# Mutating an antibody Fv against PqqD

The target is the pyrroloquinoline quinone biosynthesis peptide chaperone PqqD, from Pseudomonadota.

Target sequence: MFRWEESQQAYVLMYPEGIVKLNTTAGEILTRCNGTNTVDDIVHQLSKLFSEQPEFIEPRVHQFLEVCHGKGWIQPQS

Starting heavy chain (HC) and light chain (LC), each numbered sequentially: VH: QVQLVQSGAEVKKPGSSVKVSCKASGGTLSDYLIHWVRQAPGQGLEYLGYIIPDYDMANYNEKFKGRVTITADKSTSTAYMELSSLRSEDTAVYYCARERFPISPGGMDYWGQGTMVTVSS VL: DVVMTQSPLSLPVTLGQPASISCRSSQSVQISSFSSLLYWFQQRPGQSPRRLIYKISTRASGVPDRFSGSGSGTDFTLKISRVEAEDVGVYYCMQQQLTRYTFGQGTKLEIK

Folding the sequences together gives this model.
Amino acid sequence: MFRWEESQQAYVLMYPEGIVKLNTTAGEILTRCNGTNTVDDIVHQLSKLFSEQPEFIEPRVHQFLEVCHGKGWIQPQS
Amino acid sequence: QVQLVQSGAEVKKPGSSVKVSCKASGGTLSDYLIHWVRQAPGQGLEYLGYIIPDYDMANYNEKFKGRVTITADKSTSTAYMELSSLRSEDTAVYYCARERFPISPGGMDYWGQGTMVTVSS
Amino acid sequence: DVVMTQSPLSLPVTLGQPASISCRSSQSVQISSFSSLLYWFQQRPGQSPRRLIYKISTRASGVPDRFSGSGSGTDFTLKISRVEAEDVGVYYCMQQQLTRYTFGQGTKLEIK
């Protein structure tokens, strides 16, 4: 389960073996993994949120999504 | 203030392995990528790979896939790079470097002192 | 698979004169999303590399303003407006393509 935790001032991911505390970057990416957003959608939404050009954000999205897929935190939409 | 302190020089025989450590002093590995880069004597920099210690997730240069393993121990603030099946052309100084993992890449903003690894028969 | 080609590989310069180092990516397809992820590093004799420039033209903290970066697409340049003795060393460009990182072969700057 993924949520913002006010007491921690952080995003957290909860699964059977424990809790993973996420940094702000990771949390903002996961918030946007909703089954309808493409990678490009996520990049552009974060570009607006952080006032940063999409080409600077895209590598971070890819790096974190590789983590998510490797850990099984998200499923590919197919 | 923040320093990356690497393990000492090593002399290895061909076919063996080496494991180099990189300790963050005065800081933490949280919220960073740790990169590994090498430099053969008189040669340029060559990228090996990185790890995101918070998630224990490594990514490797394809040239070294299968021979290099990058790990991290957050409790000791130490990253490791292990290179197996050593050859003489693996003789190099091995560097660790860190990069903040914010939404925008800044690159490797701090480097360790380097670890000389010599592979000779 | 990107190759980063620097020129010149050796750059003798008179103190106080400008210097210019070129870096070119072998990628033939337009990669506008990757072109801004170009970095420059300095390695002084006997030292570890140090970041000079990121995002093509942004100077890292503590880097003198005589260093400037520019470029787009596949062609990038590092300029030193007035070379000082402390600038001796090898300069590397590096390009990041998503999760991939590639260094140029280096340019050795010497005082003649």

All structures and effects of mutations here are inferred from computer predictions, not measured.

## Step 1

Which direction does affinity for the target move with HC D56→Y + LC K55→M?

Prediction: Downward, so the starting design remains the running best. LC K55, in CDR-L2, forms a salt bridge with target E52 and rests against target F56, while HC D56, in CDR-H2, only grazes target K71. Methionine cannot supply that salt bridge, which is a plausible cause. However, the variant cannot be placed reliably on the target, and either mutation could be responsible.

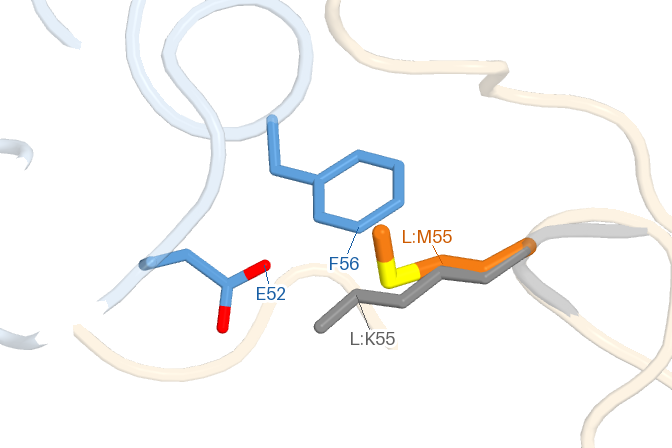
LC K55→M laid onto the earlier design's pose, with the old side chain gray, the new one orange, and target E52 and F56 blue. In every panel, a dashed line is a polar contact in that particular model; the description keeps to bonds found in a majority of the models.

## Step 2

If the running best acquires HC S104→A, which way does binding move?

Prediction: Probably nowhere, and serine stays. This CDR-H3 residue lies against target E52. Alanine keeps that contact and also meets target F56, suggesting that the hydroxyl is dispensable in this design.

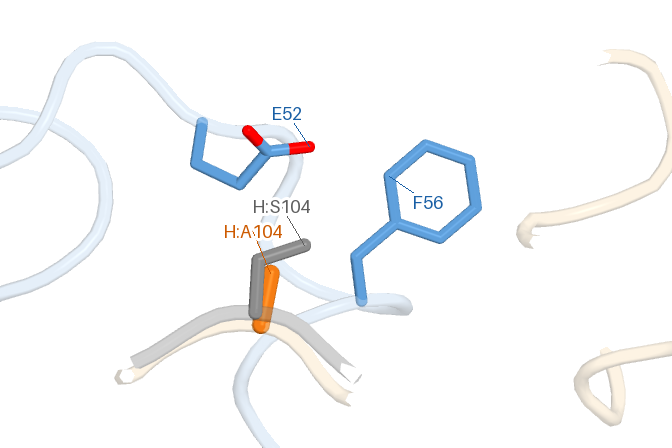
HC S104→A beside target E52 and F56.

## Step 3

Is HC M57→V bad news for binding?

Prediction: No, it is neutral news, and the mutation is not kept. In CDR-H2, methionine covers V67 on a target helix. The shorter, branched valine touches both target V67 and K71, so either nonpolar side chain seems adequate for this patch.

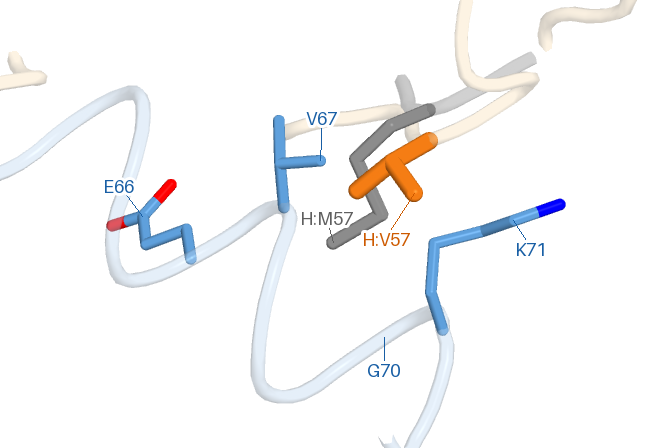
HC M57→V with target E66, V67, G70 and K71.

## Step 4

What is the verdict on LC L98→G?

Prediction: Neutral, so leucine remains. This CDR-L3 leucine leans on target E58 and H62, whereas glycine merely brushes target Q63. Elsewhere, the hydrogen bond from HC N59 to target E66 is among the losses, and a backbone hydrogen bond between HC F101 and target N23 is among the gains. These shifts may cancel, or the leucine may contribute little.

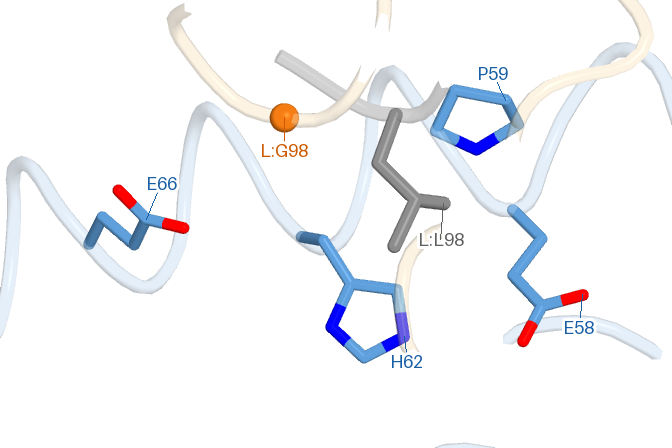
LC L98→G with target E58, P59, H62 and E66.

## Step 5

What happens to binding when the antibody carries LC L37→I?

Prediction: Binding probably improves, and this variant becomes the running best. Both isomers sit in CDR-L1 against target F56 and P59, but with isoleucine, LC I56 also reaches target F56. Branching closer to the backbone may let the light chain fit more snugly around this nonpolar patch.

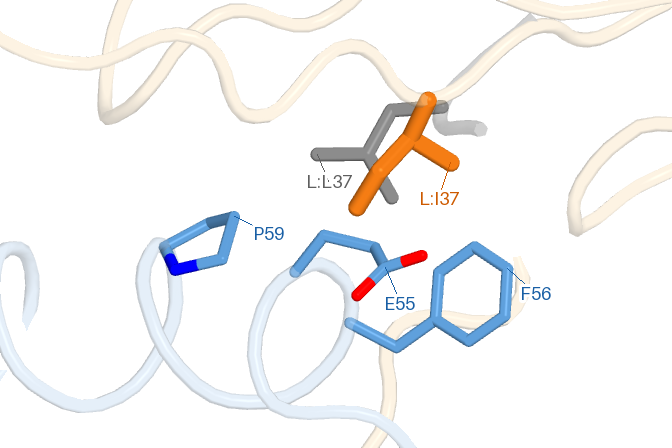
LC L37→I with target E55, F56 and P59.

## Step 6

Which direction does affinity move with HC L33→Y + LC T99→H?

Prediction: Downward, and the pair is dropped. In CDR-H1, HC L33 hardly reaches target R60 and Q63, while tyrosine hydrogen-bonds to the latter. In CDR-L3, LC T99 contacts target H62 and Q63, while histidine keeps only Q63. HC Y50 also loses its packing against target Q63, and LC L98 shifts from target E58 to Q63. The larger side chains may crowd this glutamine, though their effects cannot be separated.

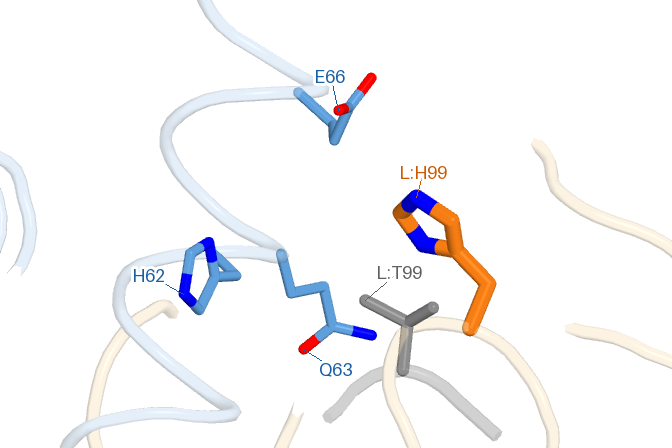
LC T99→H with target H62, Q63 and E66.

## Step 7

Suppose the running best acquires LC S35→G + LC L98→K. Where does binding go?

Prediction: Upward, most likely, and both are carried forward. LC position 35, in CDR-L1, trades a faint contact with target E55 for one with E58. LC K98 retains leucine's contact with target H62 but not E58. The gains appear elsewhere in CDR-L1: LC S33 hydrogen-bonds to target D40, and LC F34 settles against target D40 and V43. Glycine may free the loop to reach that helix, and lysine may suit the acidic surroundings, but neither is tested alone.

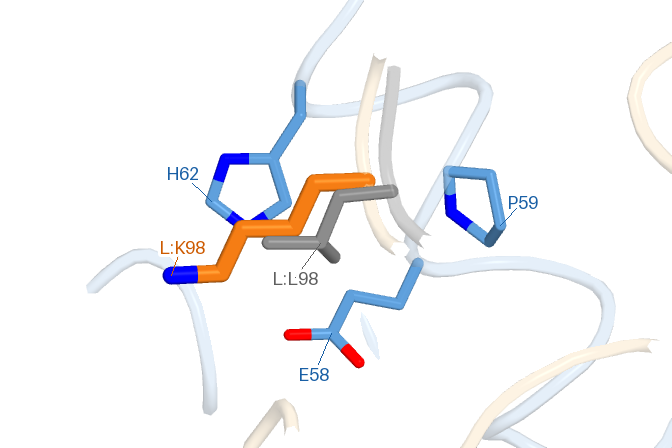
LC L98→K with target E58, P59 and H62.

## Step 8

Is HC F101→L + LC K98→S bad news for binding?

Prediction: Yes, binding suffers, and the running best stands. In CDR-H3, leucine lies against target R60 as phenylalanine does, and adds a backbone hydrogen bond to it. LC S98 keeps target H62 and gains a hydrogen bond to target E58, while LC T99 loses target H62. These mostly favorable-looking contacts do not explain the decline. Losing the aromatic ring, the positive charge or both may matter.

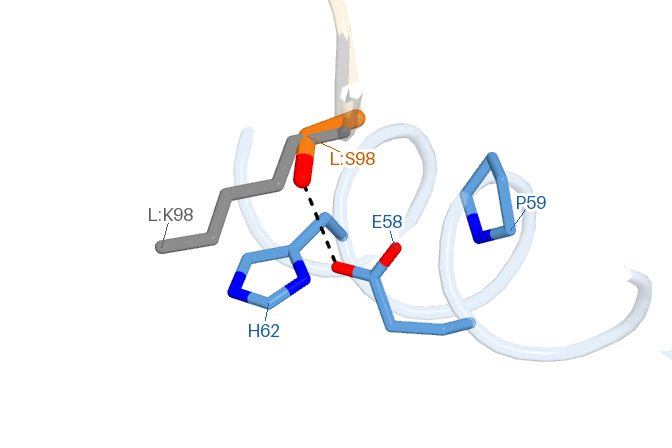
LC K98→S with target E58, P59 and H62.

## Step 9

What is the verdict on HC F101→H?

Prediction: Neutral, so phenylalanine stays. Histidine gives up the packing against target R60 and hydrogen-bonds to target N23, while HC Y55 picks up target V20. A polar ring seems able to exchange one useful interaction for another here.

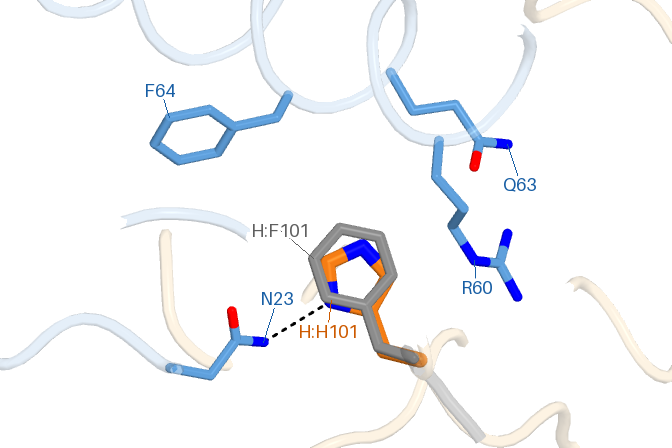
HC F101→H with target N23, R60, Q63 and F64.

## Step 10

What happens to binding with LC F34→Y + LC Q96→D?

Prediction: Binding probably deteriorates sharply, and neither is kept. LC F34 nestles among target D40, V43, H44, P54, E55 and E58. The tyrosine instead lies by target H62, with a backbone hydrogen bond to E58. In CDR-L3, LC position 96 trades contact with target P59 for a salt bridge to target R60, which loses its backbone hydrogen bond with HC R100 and its packing with HC F101. The new charge may disturb how CDR-H3 holds the arginine, but this pair alone cannot establish that.

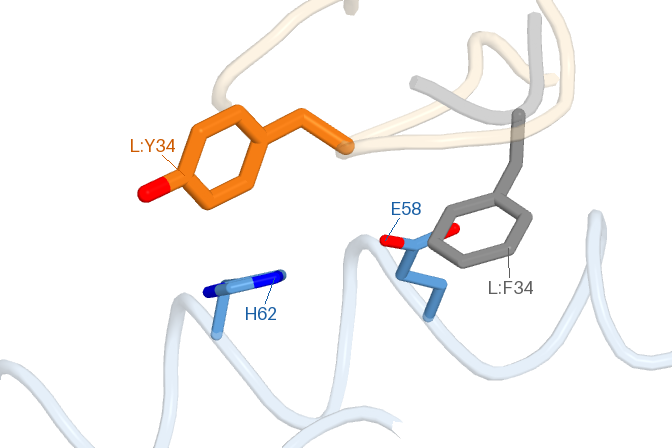
LC F34→Y with target E58 and H62, the old binder laid onto the new pose.

## Step 11

Which direction does affinity move with HC E99→Y?

Prediction: Downward, so glutamate stays. This CDR-H3 residue forms a salt bridge with target R60. Tyrosine still touches and hydrogen-bonds to the arginine but offers no opposite charge, and HC R100 and P102 lose their backbone hydrogen bonds with it. The glutamate probably positions target R60 for the rest of the loop.

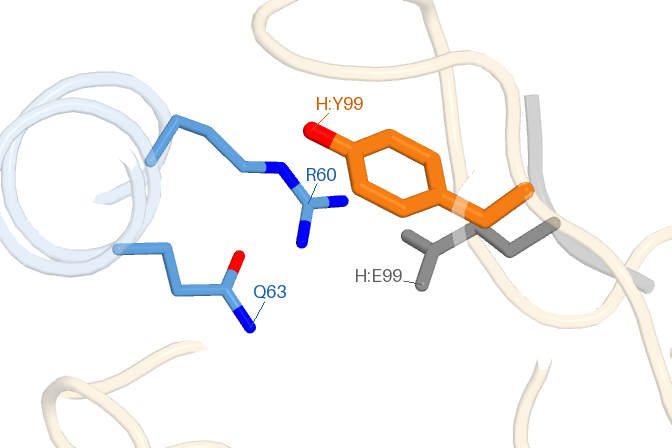
HC E99→Y with target R60 and Q63.

## Step 12

If the running best acquires HC P102→T + LC S33→H, which way does binding move?

Prediction: Upward by a large margin, most likely, and both join the running best. HC T102 preserves proline's backbone hydrogen bond with target R60. LC H33 keeps serine's hydrogen bond to target D40, presses against that residue, and adds a backbone hydrogen bond with target E58. HC F101 also gains a backbone hydrogen bond with target N23 and contacts with target T25 and F64. Replacing proline may relax CDR-H3, while histidine may better fill the space beside CDR-L1. The share due to each is unknown.

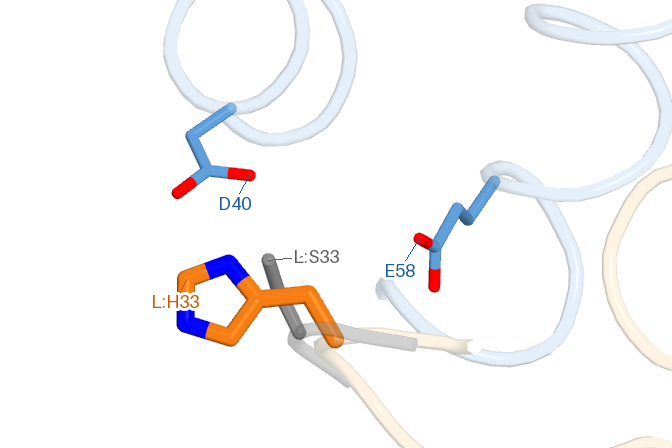
LC S33→H with target D40 and E58.

## Step 13

Is LC G35→A bad news for binding?

Prediction: No, it makes little difference, and glycine remains. Alanine's methyl group turns glancing contacts with target E55 and E58 into closer packing. However, LC H33 lets go of target D40, and HC N59 loses its hydrogen bond to target E66, which may offset the gain.

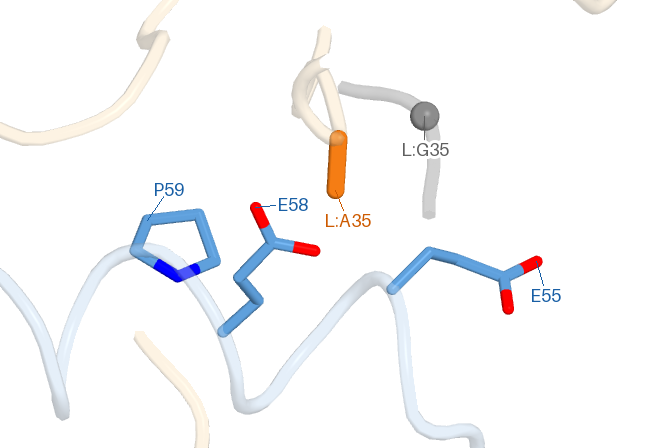
LC G35→A with target E55, E58 and P59.

## Step 14

What is the verdict on LC S32→H + LC I37→V?

Prediction: Neutral, and the running best is unchanged. LC position 32, in CDR-L1, only skims target E58 as either residue. Valine preserves isoleucine's contacts with target F56 and P59, perhaps because it branches in the same place. LC H33 loses its packing against target D40 at no evident net cost.

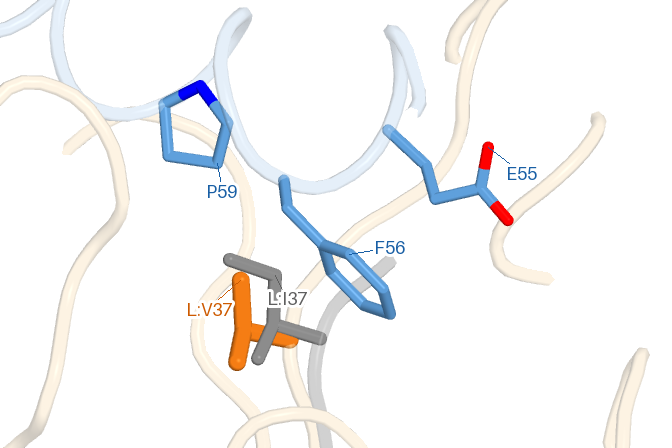
LC I37→V with target E55, F56 and P59.

## Step 15

What happens to binding when the antibody carries HC N59→Y + LC F34→I?

Prediction: Binding probably stays level, and the pair is not adopted. LC I34 gives up phenylalanine's broad footprint and scarcely reaches target E58, while LC H33 loses target D40. In CDR-H2, HC N59 hydrogen-bonds to target E66, whereas tyrosine lies against it and bonds to the backbone of target E66 and V67. HC M57 and I103 also reach target G70 and L46, respectively. Heavy-chain gains may balance light-chain losses, so neither mutation is necessarily neutral alone.

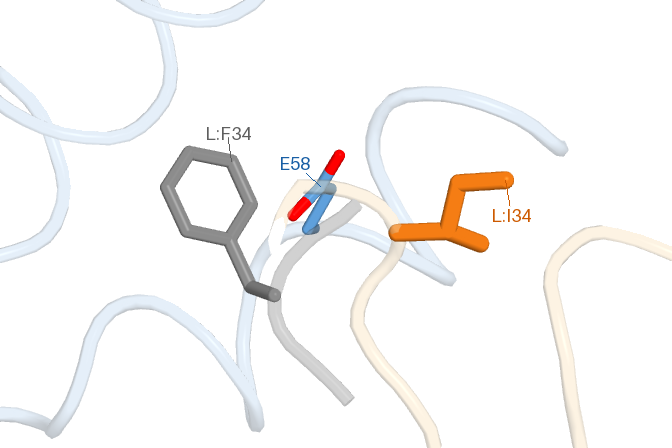
LC F34→I with target E58, the old binder laid onto the new pose.

## Step 16

Which direction does affinity move with LC S32→D?

Prediction: Nowhere; it stays put, and serine is retained. Both side chains make only marginal contact with target E58. Aspartate might be expected to repel that glutamate, but the position is probably too peripheral for charge to matter much.

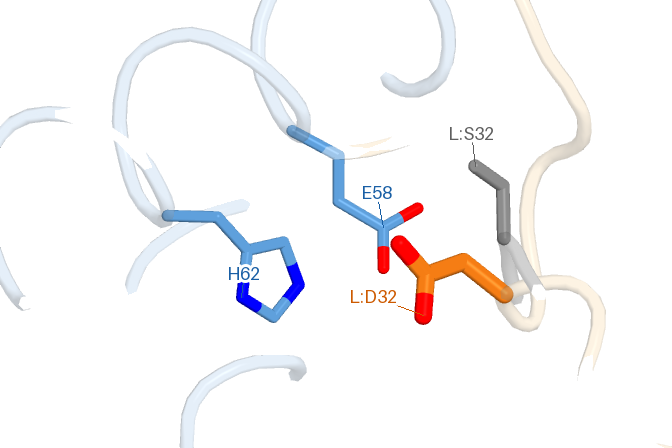
LC S32→D with target E58 and H62.

## Step 17

If the running best acquires LC F34→Y alone, where does binding go?

Prediction: Probably nowhere, and phenylalanine stays. Tyrosine keeps the packing against target P54, E55 and E58 and the backbone hydrogen bond with E58. It exchanges packing against target D40, V43 and H44 for hydrogen bonds to D40 and H44. This tolerance points toward LC Q96→D as the trouble in step 10, although the running best has changed since then.

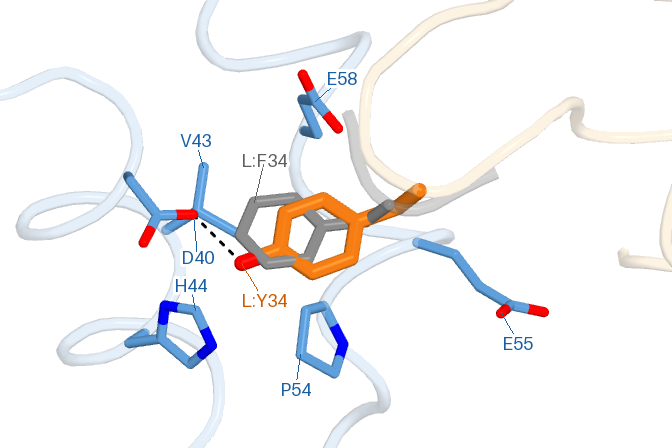
LC F34→Y with target D40, V43, H44, P54, E55 and E58.

## The overall best

The design from step 12 is the overall best and is predicted to bind far better than the start. It carries HC P102→T + LC S33→H + LC S35→G + LC L37→I + LC L98→K.

Final sequence: VH: QVQLVQSGAEVKKPGSSVKVSCKASGGTLSDYLIHWVRQAPGQGLEYLGYIIPDYDMANYNEKFKGRVTITADKSTSTAYMELSSLRSEDTAVYYCARERFTISPGGMDYWGQGTMVTVSS VL: DVVMTQSPLSLPVTLGQPASISCRSSQSVQISHFGSILYWFQQRPGQSPRRLIYKISTRASGVPDRFSGSGSGTDFTLKISRVEAEDVGVYYCMQQQKTRYTFGQGTKLEIK

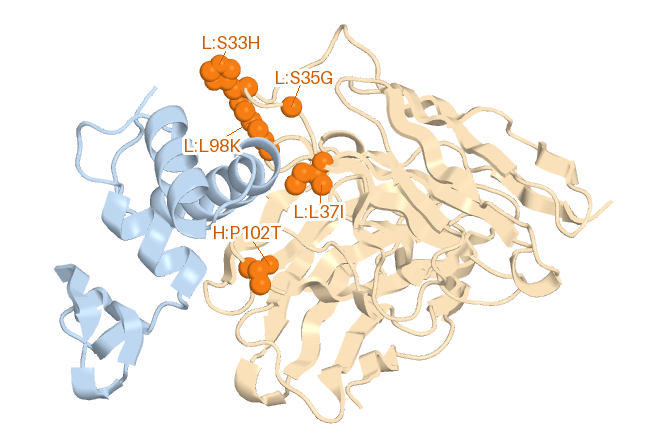
The whole final complex, with the target pale blue, the binder pale orange, and side chains that differ from the start as orange spheres.

## What PqqD wants from a binder

The predictions favor a CDR-H3 built around target R60, with an acidic HC E99, backbone hydrogen bonds from HC R100 and T102, and a ring such as phenylalanine or histidine at HC 101. In the modelled complex, aromatic HC Y55 covers target L22, A26, F64, V67 and W73, and nonpolar HC I103 meets target I29 and F50, though neither position is varied here.

On the light chain, they favor a β-branched nonpolar residue at LC 37 against target F56 and P59, and a positive LC K55 opposite target E52. Histidine at LC 33 with threonine at HC 102 is favored as a pair, as is glycine at LC 35 with lysine at LC 98. Phenylalanine or tyrosine at LC 34 can span the target helices bearing D40 and E58, while LC 32, HC 57 and HC 104 tolerate the substitutions tried.

The predictions argue against giving up the salt bridge at HC 99. Less certainly, because the evidence comes from paired mutations, they also disfavor removing the charge at LC 55, crowding target Q63, combining leucine at HC 101 with serine at LC 98, and placing a competing acid near target R60 at LC 96.